The target is Syd protein from Streptomyces, and the sequence shown may be only one domain of it. Target sequence: MRKTILSAAALLCVATSGGLATAGEAYAAEARPAAAAASNPAVLQKISELILAPMGDFQAARKARVWAKKGIDWSSDGCSWAPDKPYGFNFLPSCQRHDFGYRNLKKQQAFNEARKKRVDAIFAKDMYAVCDKYSNPKRGFCKTQASYYYAAVRKAG

The site is mostly helical. It is rich in aromatic side chains (the target's Y128, F141, Y148 and Y149), with P137, G140, T144, Q145 and S147 among them and lysines K117, K125 and K143 around them. Loop residues W81, A82, P83 and Y87 complete it. The binder is a lysine-rich minibinder of 89 residues, and its helices 1, 3 and 4 supply most of the contacts. Starting binder sequence: NKKKKKLIKRLKFVKFNIRAVKYALPQLFGFDVGFSDDEDKEFFGDEADFFLFAVKKPKLTKEDLKFSLKQLKKTYKKLKKELKKLKKE

Predicted starting complex, target first:
């Protein structure tokens, strides 16, 4: 096990941890009352479908507020602690899908570390796709920013 | 003052971004995020494991990190100057 990997992740977590960590803790504390709010298998399947869709399809569903009346939460505060468009790199759609994954899985009492890891990985993939539109050196800079955003959410809960 | 608060937030973001480029990202570069979980397969299916492998593949070069550090340091200096001007106004 390498000590330096843990140090680097810890520093990023301290810098960005406030809001994200509390969301994870609140989930653990409240499991029993929210069980009556019921995971809906059809809604969970729709959430999974939207998280895994091409970004264009996700954004179309977001604009149409697909299944909002059936319990899907489309709210988002963008990239929160970080700029939505650092150096012109438009990460806002990526942050919106990341918010969607967290918020809807929590609403369905289906948020856990394994699902967090997958939602965070999809976030990284979404941001890297934004970066692939550029040529170097801008592409490498964009990917460095995306990697920073990814590292921050991996450390925070 | 709203302008000052926003600028301080931007300085903080850039400062931690610089620290990540110098100390965290070189160590985190290439770490495996593709661990699997049977519960995940049930929810996301086998295609989710493919996504995790794809994320594991992006590589940052030393040149990418050097260029990034240069850009971030320029931004930090610019924002520090703007904050100084705002405090004098």
């Amino acid at each position: 096990m390498r000590k330096t990997i843990l140090s680097a992740a810890a520093l990023l977590c301290v810098a960005t941890s406030g809001g994200l960590a509390t969301a994870g803790e609140a989930y653990a504390a409240e499991a029993r009352p929210a069980a009556a709010a019921a995971s809906n298998p059809a809604v969970l399947q729709k959430i999974s479908e939207l998280i895994l869709a091409p970004m264009g399809d996700f954004q179309a569903a977001r604009k149409a507020r697909v299944w909002a009346k059936k319990g899907i939460d489309w709210s988002s505060d963008g990239c929160s602690w970080a700029p939505d468009k650092p150096y012109g790199f438009n990460f806002l759609p990526s942050c919106q899908r990341h918010d969607f994954g967290y918020r809807n899985l929590k609403k369905q009492q289906a948020f856990n570390e394994a699902r967090k890891k997958r939602v965070d990985a999809i976030f990284a993939k979404d941001m890297y796709a934004v970066c692939d539109k550029y040529s170097n050196p801008k592409r490498g800079f964009c990917k460095t920013q995306a990697s920073y955003y990814y590292a921050a959410v991996r450390k925070a809960g | 003052n709203k302008k000052k608060k926003k600028l301080i937030k931007r300085l903080k973001f850039v400062k931690f971004n610089i620290r990540a480029v110098k100390y965290a990202l070189p160590q985190l570069f290439g770490f495996d995020v593709g661990f699997s979980d049977d519960e995940d397969k049930e929810f996301f299916g086998d295609e989710a494991d493919f996504f995790l492998f794809a994320v594991k593949k992006p590589k940052l070069t030393k040149e990418d990190l050097k260029f990034s550090l240069k850009q971030l340091k320029k931004t930090y200096k610019k924002l520090k100057k703007e904050l100084k001007k705002l405090k004098k106004e």

Every structure and outcome here is computed, and no experiment has yet checked any of them. Each mutant is compared with the best design so far, which at first is the starting design.

Quick sanity check on F67→R with L72→I, both on the binder's helix 4: gain, loss, or wash?

Prediction: Loss, and a large one. In the best design so far, F67 lies against the target's P137 and F141, and L72 against Y87 and F141. The mutant has no reliable predicted pose, so there are no new contacts to read. Arginine's charge probably suits that greasy, aromatic patch poorly, but the two substitutions came together and can't be separated. Neither is kept.

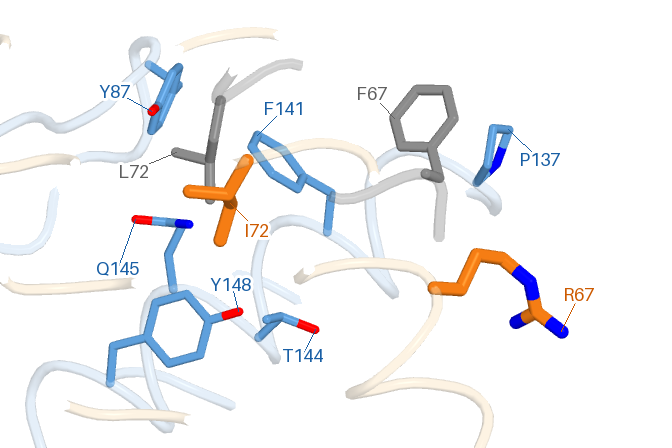
F67→R and L72→I near the target's Y87, P137, F141, T144, Q145 and Y148, with the old side chains gray, the new ones orange and the target's residues blue. Throughout, dashed lines are the polar contacts of just the one model drawn; only those that persist from model to model count as bonds in the text.

Would the D40→L mutant, changed on helix 2, be a stronger or a weaker candidate for binding the target?

Prediction: Weaker, it seems, by a wide margin. D40 has no lasting contact with the target, and the mutant's pose is too uncertain to show what L40 would do. The contacts therefore don't explain the drop. The substitution does swap a charged side chain for a greasy one, but how that does harm is left open. D40 stays.

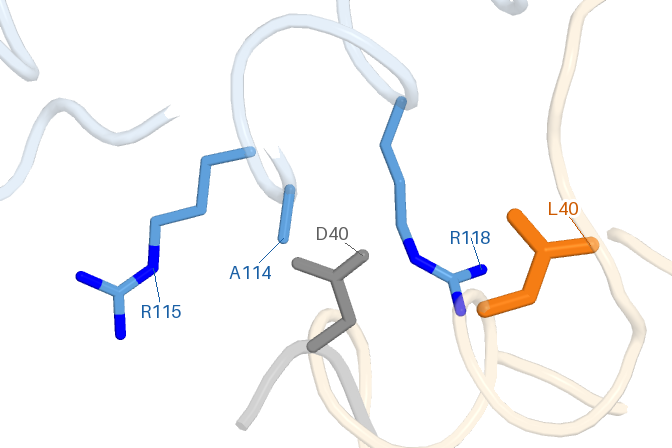
D40→L, with the mutant laid onto the earlier pose, near the target's A114, R115 and R118.

Is F13→M plus N17→T, both on helix 1, an upgrade over the best design so far for predicted binding?

Prediction: No, it's a steep downgrade. F13 sits among the target's W81, A82, P83, Y148 and Y149, while N17 hydrogen-bonds to Q145 and rests on Y148. No trustworthy pose emerges for the mutant. Methionine is greasy but not aromatic, so it may be a poorer partner for W81 and the tyrosines. The share owed to N17→T is unknown. Both original residues stay.

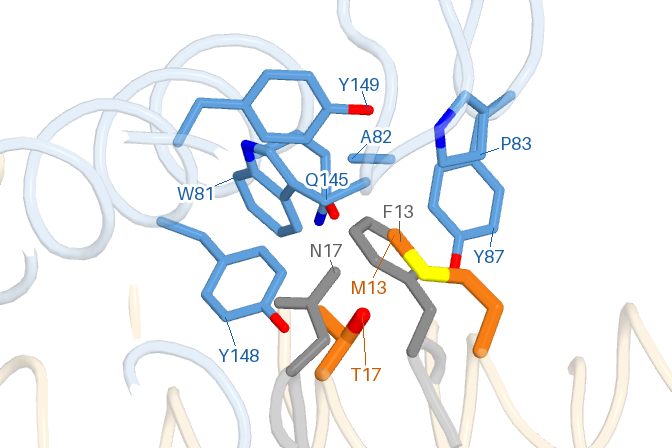
F13→M and N17→T near the target's W81, A82, P83, Y87, Q145, Y148 and Y149.

Quick sanity check on L28→K, on helix 1: gain, loss, or wash?

Prediction: Loss, again a large one. L28 only grazes the target's A151, and the mutant has no dependable pose. A charged lysine is likely a poor match for small, nonpolar A151, yet so slight a contact hardly accounts for so big a fall. L28 stays.

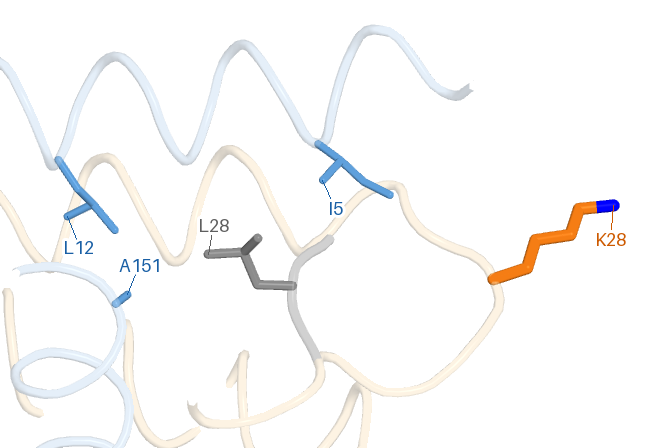
L28→K, with the mutant laid onto the earlier pose, near the target's I5, L12 and A151.

Would the F16→S mutant, changed on helix 1, be a stronger or a weaker candidate for binding the target?

Prediction: Stronger, it seems. F16 makes only a glancing contact with the target's Y148, whereas S16 forms a hydrogen bond to it, and the binder's pose shifts. A small polar side chain seems to suit this spot beside the tyrosine better than a large greasy one. The mutant becomes the best design so far, and S16 is carried forward.

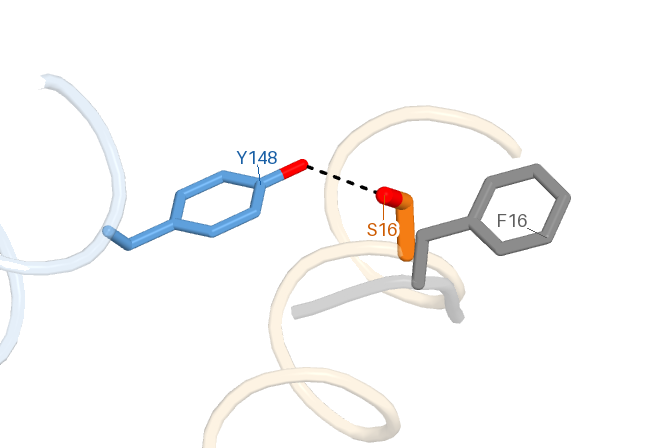
F16→S, with the old binder laid onto the new pose, near the target's Y148.

Is D37→E plus L60→K, both in loops, an upgrade over the best design so far for predicted binding?

Prediction: No, it's a severe downgrade. D37 lightly touches the target's K117, and L60 rests on K143 and T144. In the mutant neither position keeps a steady contact, and the hydrogen bond from the binder's T75 to the target's Y87 also disappears. Lysine at 60 would bring positive charge towards the target's own K143, a plausible cause of trouble, though D37→E came along too. Neither is kept.

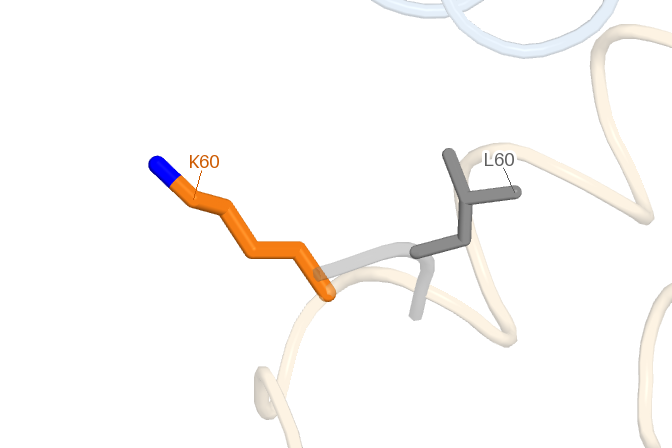
L60→K, with the old binder laid onto the new pose and no target residue close enough to be drawn.

Quick sanity check on E47→L with F50→Y, both on helix 3: gain, loss, or wash?

Prediction: Gain. Neither original residue has a steady contact. Afterwards L47 lies on the target's Y148, A151 and K155, and Y50 on A151, R154 and K155. The pose shifts, and the binder's F51 now meets T144, S147 and Y148. In exchange, L25 and F29 lose S147, and F43 loses S48. Leucine likely helps by offering a greasy surface where glutamate offered a charge, but the pair can't be split. Both substitutions are carried forward.

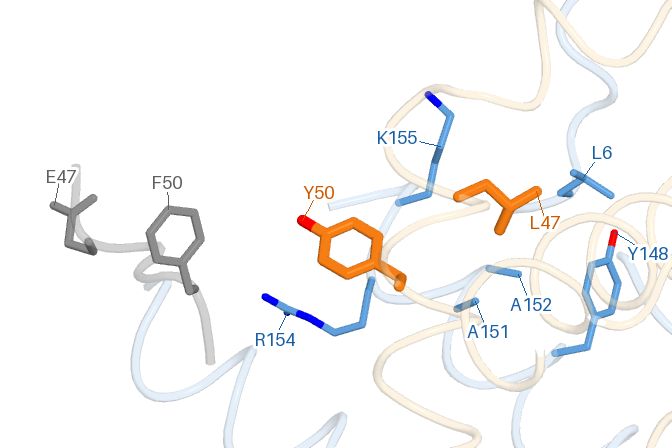
E47→L and F50→Y, with the old binder laid onto the new pose, near the target's L6, Y148, A151, A152, R154 and K155.

Would the mutant with S16→W on helix 1 and E42→D on helix 2 be a stronger or a weaker candidate for binding the target?

Prediction: Weaker, it seems, by a clear step. S16 hydrogen-bonds to the target's Y148 and rests against it; W16 scarcely meets it. Position 42 has no steady contact before or after. The pose shifts: F13 gains a backbone hydrogen bond to Y148, L25 gains S147 and V55 gains A121, while L47 loses K155, Y50 loses A151 and F51 loses T144. Tryptophan's bulk may be what disturbs the fit, though E42→D can't be ruled out. S16 and E42 stay.

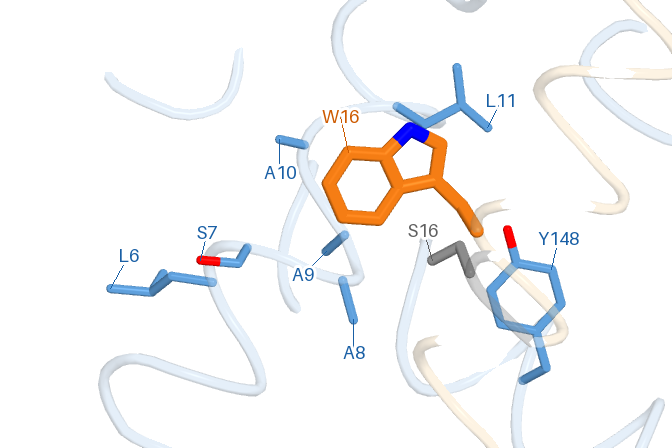
S16→W near the target's L6, S7, A8, A9, A10, L11 and Y148.

Is V21→L on helix 1 plus F67→S on helix 4 an upgrade over the best design so far for predicted binding?

Prediction: No, it's a major downgrade. L21 actually settles on the target's T144, which V21 only brushes. F67, however, gives up P137 and F141, and S67 finds no steady partner. Serine is probably too small and polar to replace the ring there, but the paired design leaves some doubt. Neither is kept.

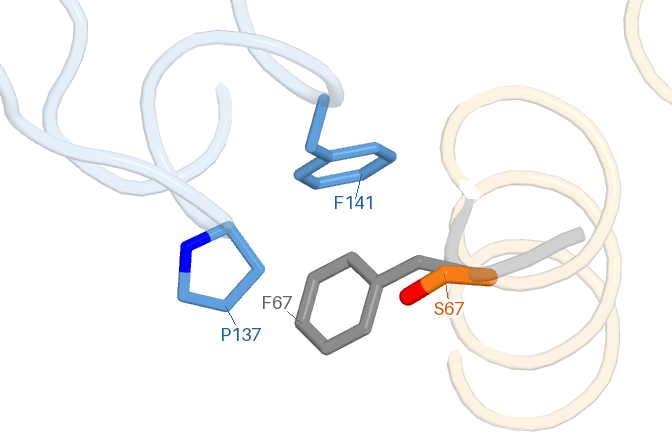
F67→S near the target's P137 and F141.

Quick sanity check on A54→P, on helix 3: gain, loss, or wash?

Prediction: Loss, and a heavy one. A54 makes a backbone hydrogen bond to the target's Y128 and nestles against S147 and Y150. P54 keeps none of this. The pose shifts, L47 loses A151 and K155, and Y50 loses A151. Proline generally fits badly inside a helix, which may be why the neighbors suffer too. A54 stays.

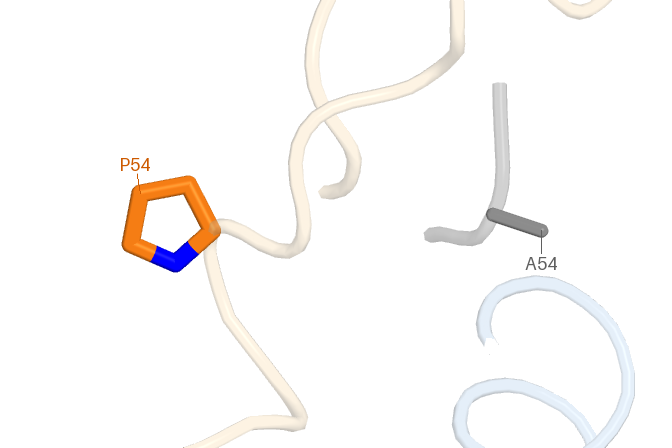
A54→P, with the old binder laid onto the new pose and no target residue close enough to be drawn.

Would the F51→N mutant, changed on helix 3, be a stronger or a weaker candidate for binding the target?

Prediction: Weaker, it seems, and clearly so. F51 covers the target's T144, S147 and Y148, whereas N51 makes only faint contact with L52 and K125. In the shifted pose, L25 gains S147, F31 gains Y150 and V33 gains A121, but L47 loses A151 and K155, and Y50 loses A151. Asparagine is smaller and polar, so it likely can't replace the phenylalanine's greasy, aromatic surface. F51 stays.

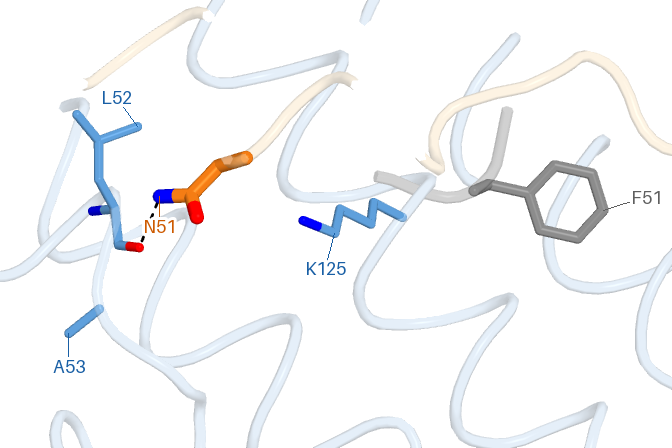
F51→N, with the old binder laid onto the new pose, near the target's L52, A53 and K125.

Is P58→A on helix 3 plus K87→E on helix 4 an upgrade over the best design so far for predicted binding?

Prediction: Yes, it's an upgrade. The contacts don't say why: P58 touches the target's Y128 and K143, A58 keeps only Y128, and position 87 has no steady contact either way. Alanine is more at home in a helix than proline, which might help, but credit can't be divided between the two. Both substitutions are carried forward.

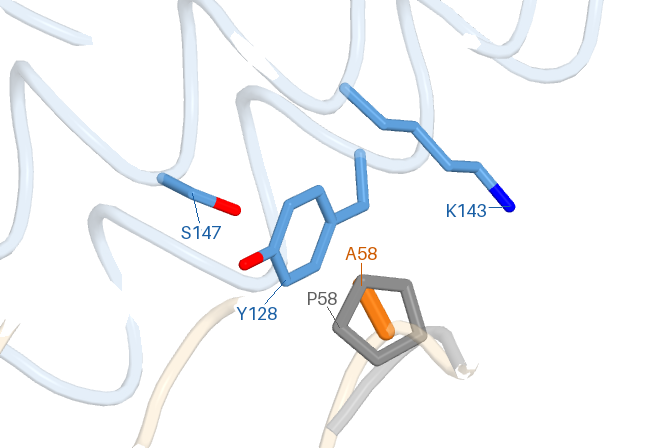
P58→A near the target's Y128, K143 and S147.

Quick sanity check on F67→Y with K80→Q, both on helix 4: gain, loss, or wash?

Prediction: Wash. Y67 holds the same two target residues as F67, P137 and F141, and position 80 has no steady contact before or after. Tyrosine keeps the aromatic ring, which would explain the even result. The best design so far keeps F67 and K80.

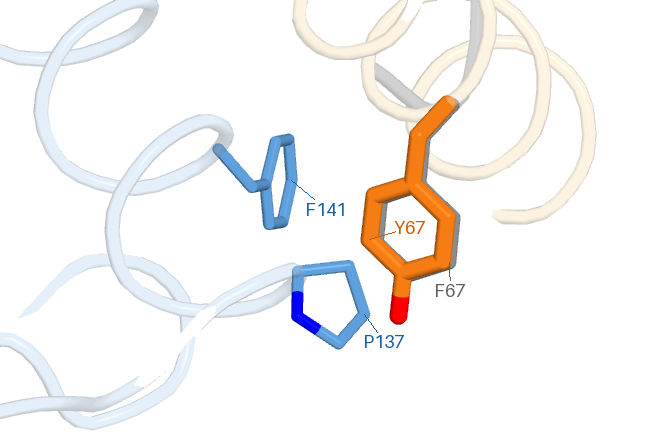
F67→Y near the target's P137 and F141.

Would the mutant with F53→R on helix 3 and F67→G on helix 4 be a stronger or a weaker candidate for binding the target?

Prediction: Weaker, it seems, and drastically. F53 rests on the target's Y150, and F67 on P137 and F141. No convincing pose is predicted for the mutant. Two aromatic side chains vanish at once, one replaced by a charge and the other by no side chain at all, so either loss could be to blame. Both phenylalanines stay.

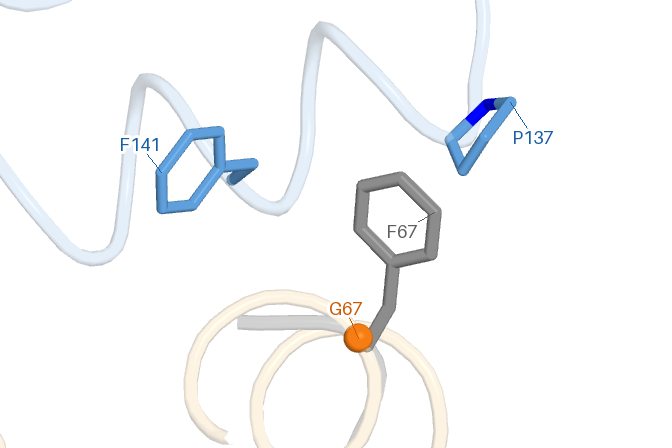
F67→G, with the mutant laid onto the earlier pose, near the target's P137 and F141.

Is R10→Q on helix 1 plus F67→Y on helix 4 an upgrade over the best design so far for predicted binding?

Prediction: No, it's a sideways move. R10 loses its contact with the target's P83, and F13 lets go of W81, while S16 now rests on Y148. Y67 again covers P137 and F141. The contact made by R10 seems to matter little. Neither substitution is kept.

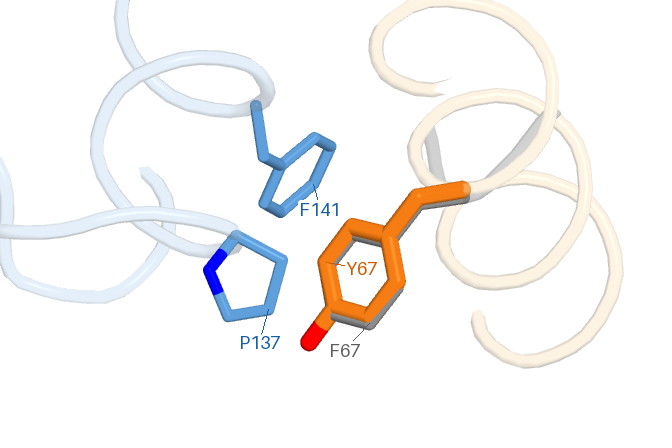
F67→Y, from the mutant that also carries R10→Q, near the target's P137 and F141.

Quick sanity check on F67→Y alone, on helix 4: gain, loss, or wash?

Prediction: Wash. The tyrosine meets the target's P137 and F141 just as the phenylalanine does. With nothing else changed, this isolates the point: the added hydroxyl appears neither to help nor to hurt. F67 stays.

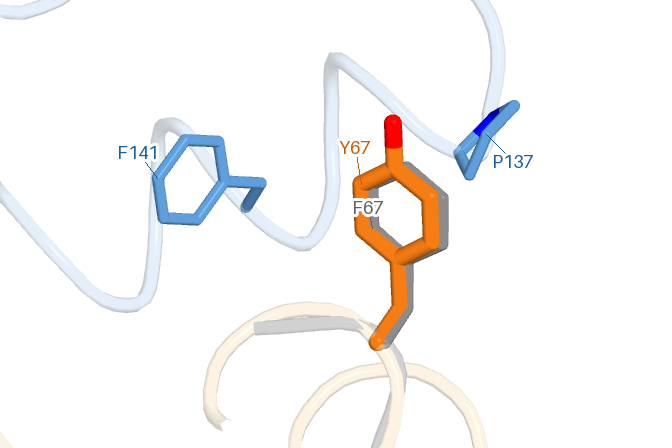
F67→Y as a single substitution near the target's P137 and F141.

The overall best is the design carrying F16→S, E47→L, F50→Y, P58→A and K87→E. It is predicted to be far better than the start, with a confidently modelled interface. Final binder sequence: NKKKKKLIKRLKFVKSNIRAVKYALPQLFGFDVGFSDDEDKEFFGDLADYFLFAVKKAKLTKEDLKFSLKQLKKTYKKLKKELKKLEKE

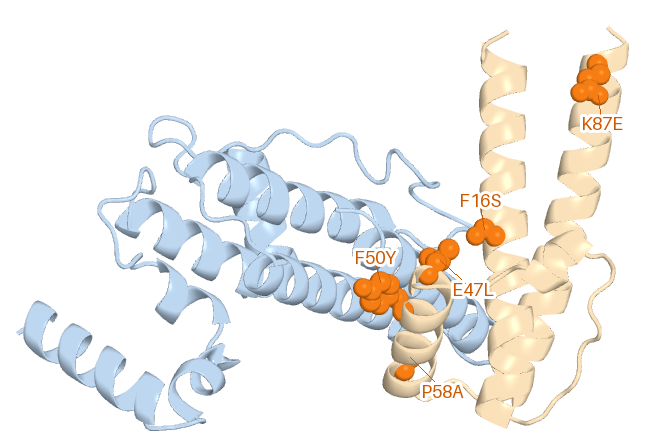
The whole final complex, with the target pale blue, the binder pale orange and the side chains that differ from the start shown as orange spheres.

What does this target want from a binder? The predictions favor greasy and aromatic side chains over its tyrosine-rich helices, with small or polar ones at particular spots. On helix 4, position 67 wants an aromatic ring against the target's P137 and F141. Phenylalanine and tyrosine serve equally, while arginine, serine and glycine all appear in much weaker mutants, each alongside another substitution. On helix 3, F51 should stay large and greasy over T144, S147 and Y148, and A54 should not become proline. L47 and Y50 work as a pair near Y148, A151, R154 and K155.

On helix 1, position 16 favors a small serine beside Y148 over phenylalanine, and probably over tryptophan. F13 and N17 are best left alone, though they were only changed together. Keeping L60 uncharged near K143 looks wise but is less certain, for the same reason. S68 and T75, which hydrogen-bond to the target's T144 and Y87, were never varied, so their value is inferred from contacts alone.

Avoid putting charge into greasy contacts, or proline into the contacting stretch of helix 3. Contacts aren't the whole story, either: D40 and L28 scarcely meet the target, yet changing either one is predicted to be very costly.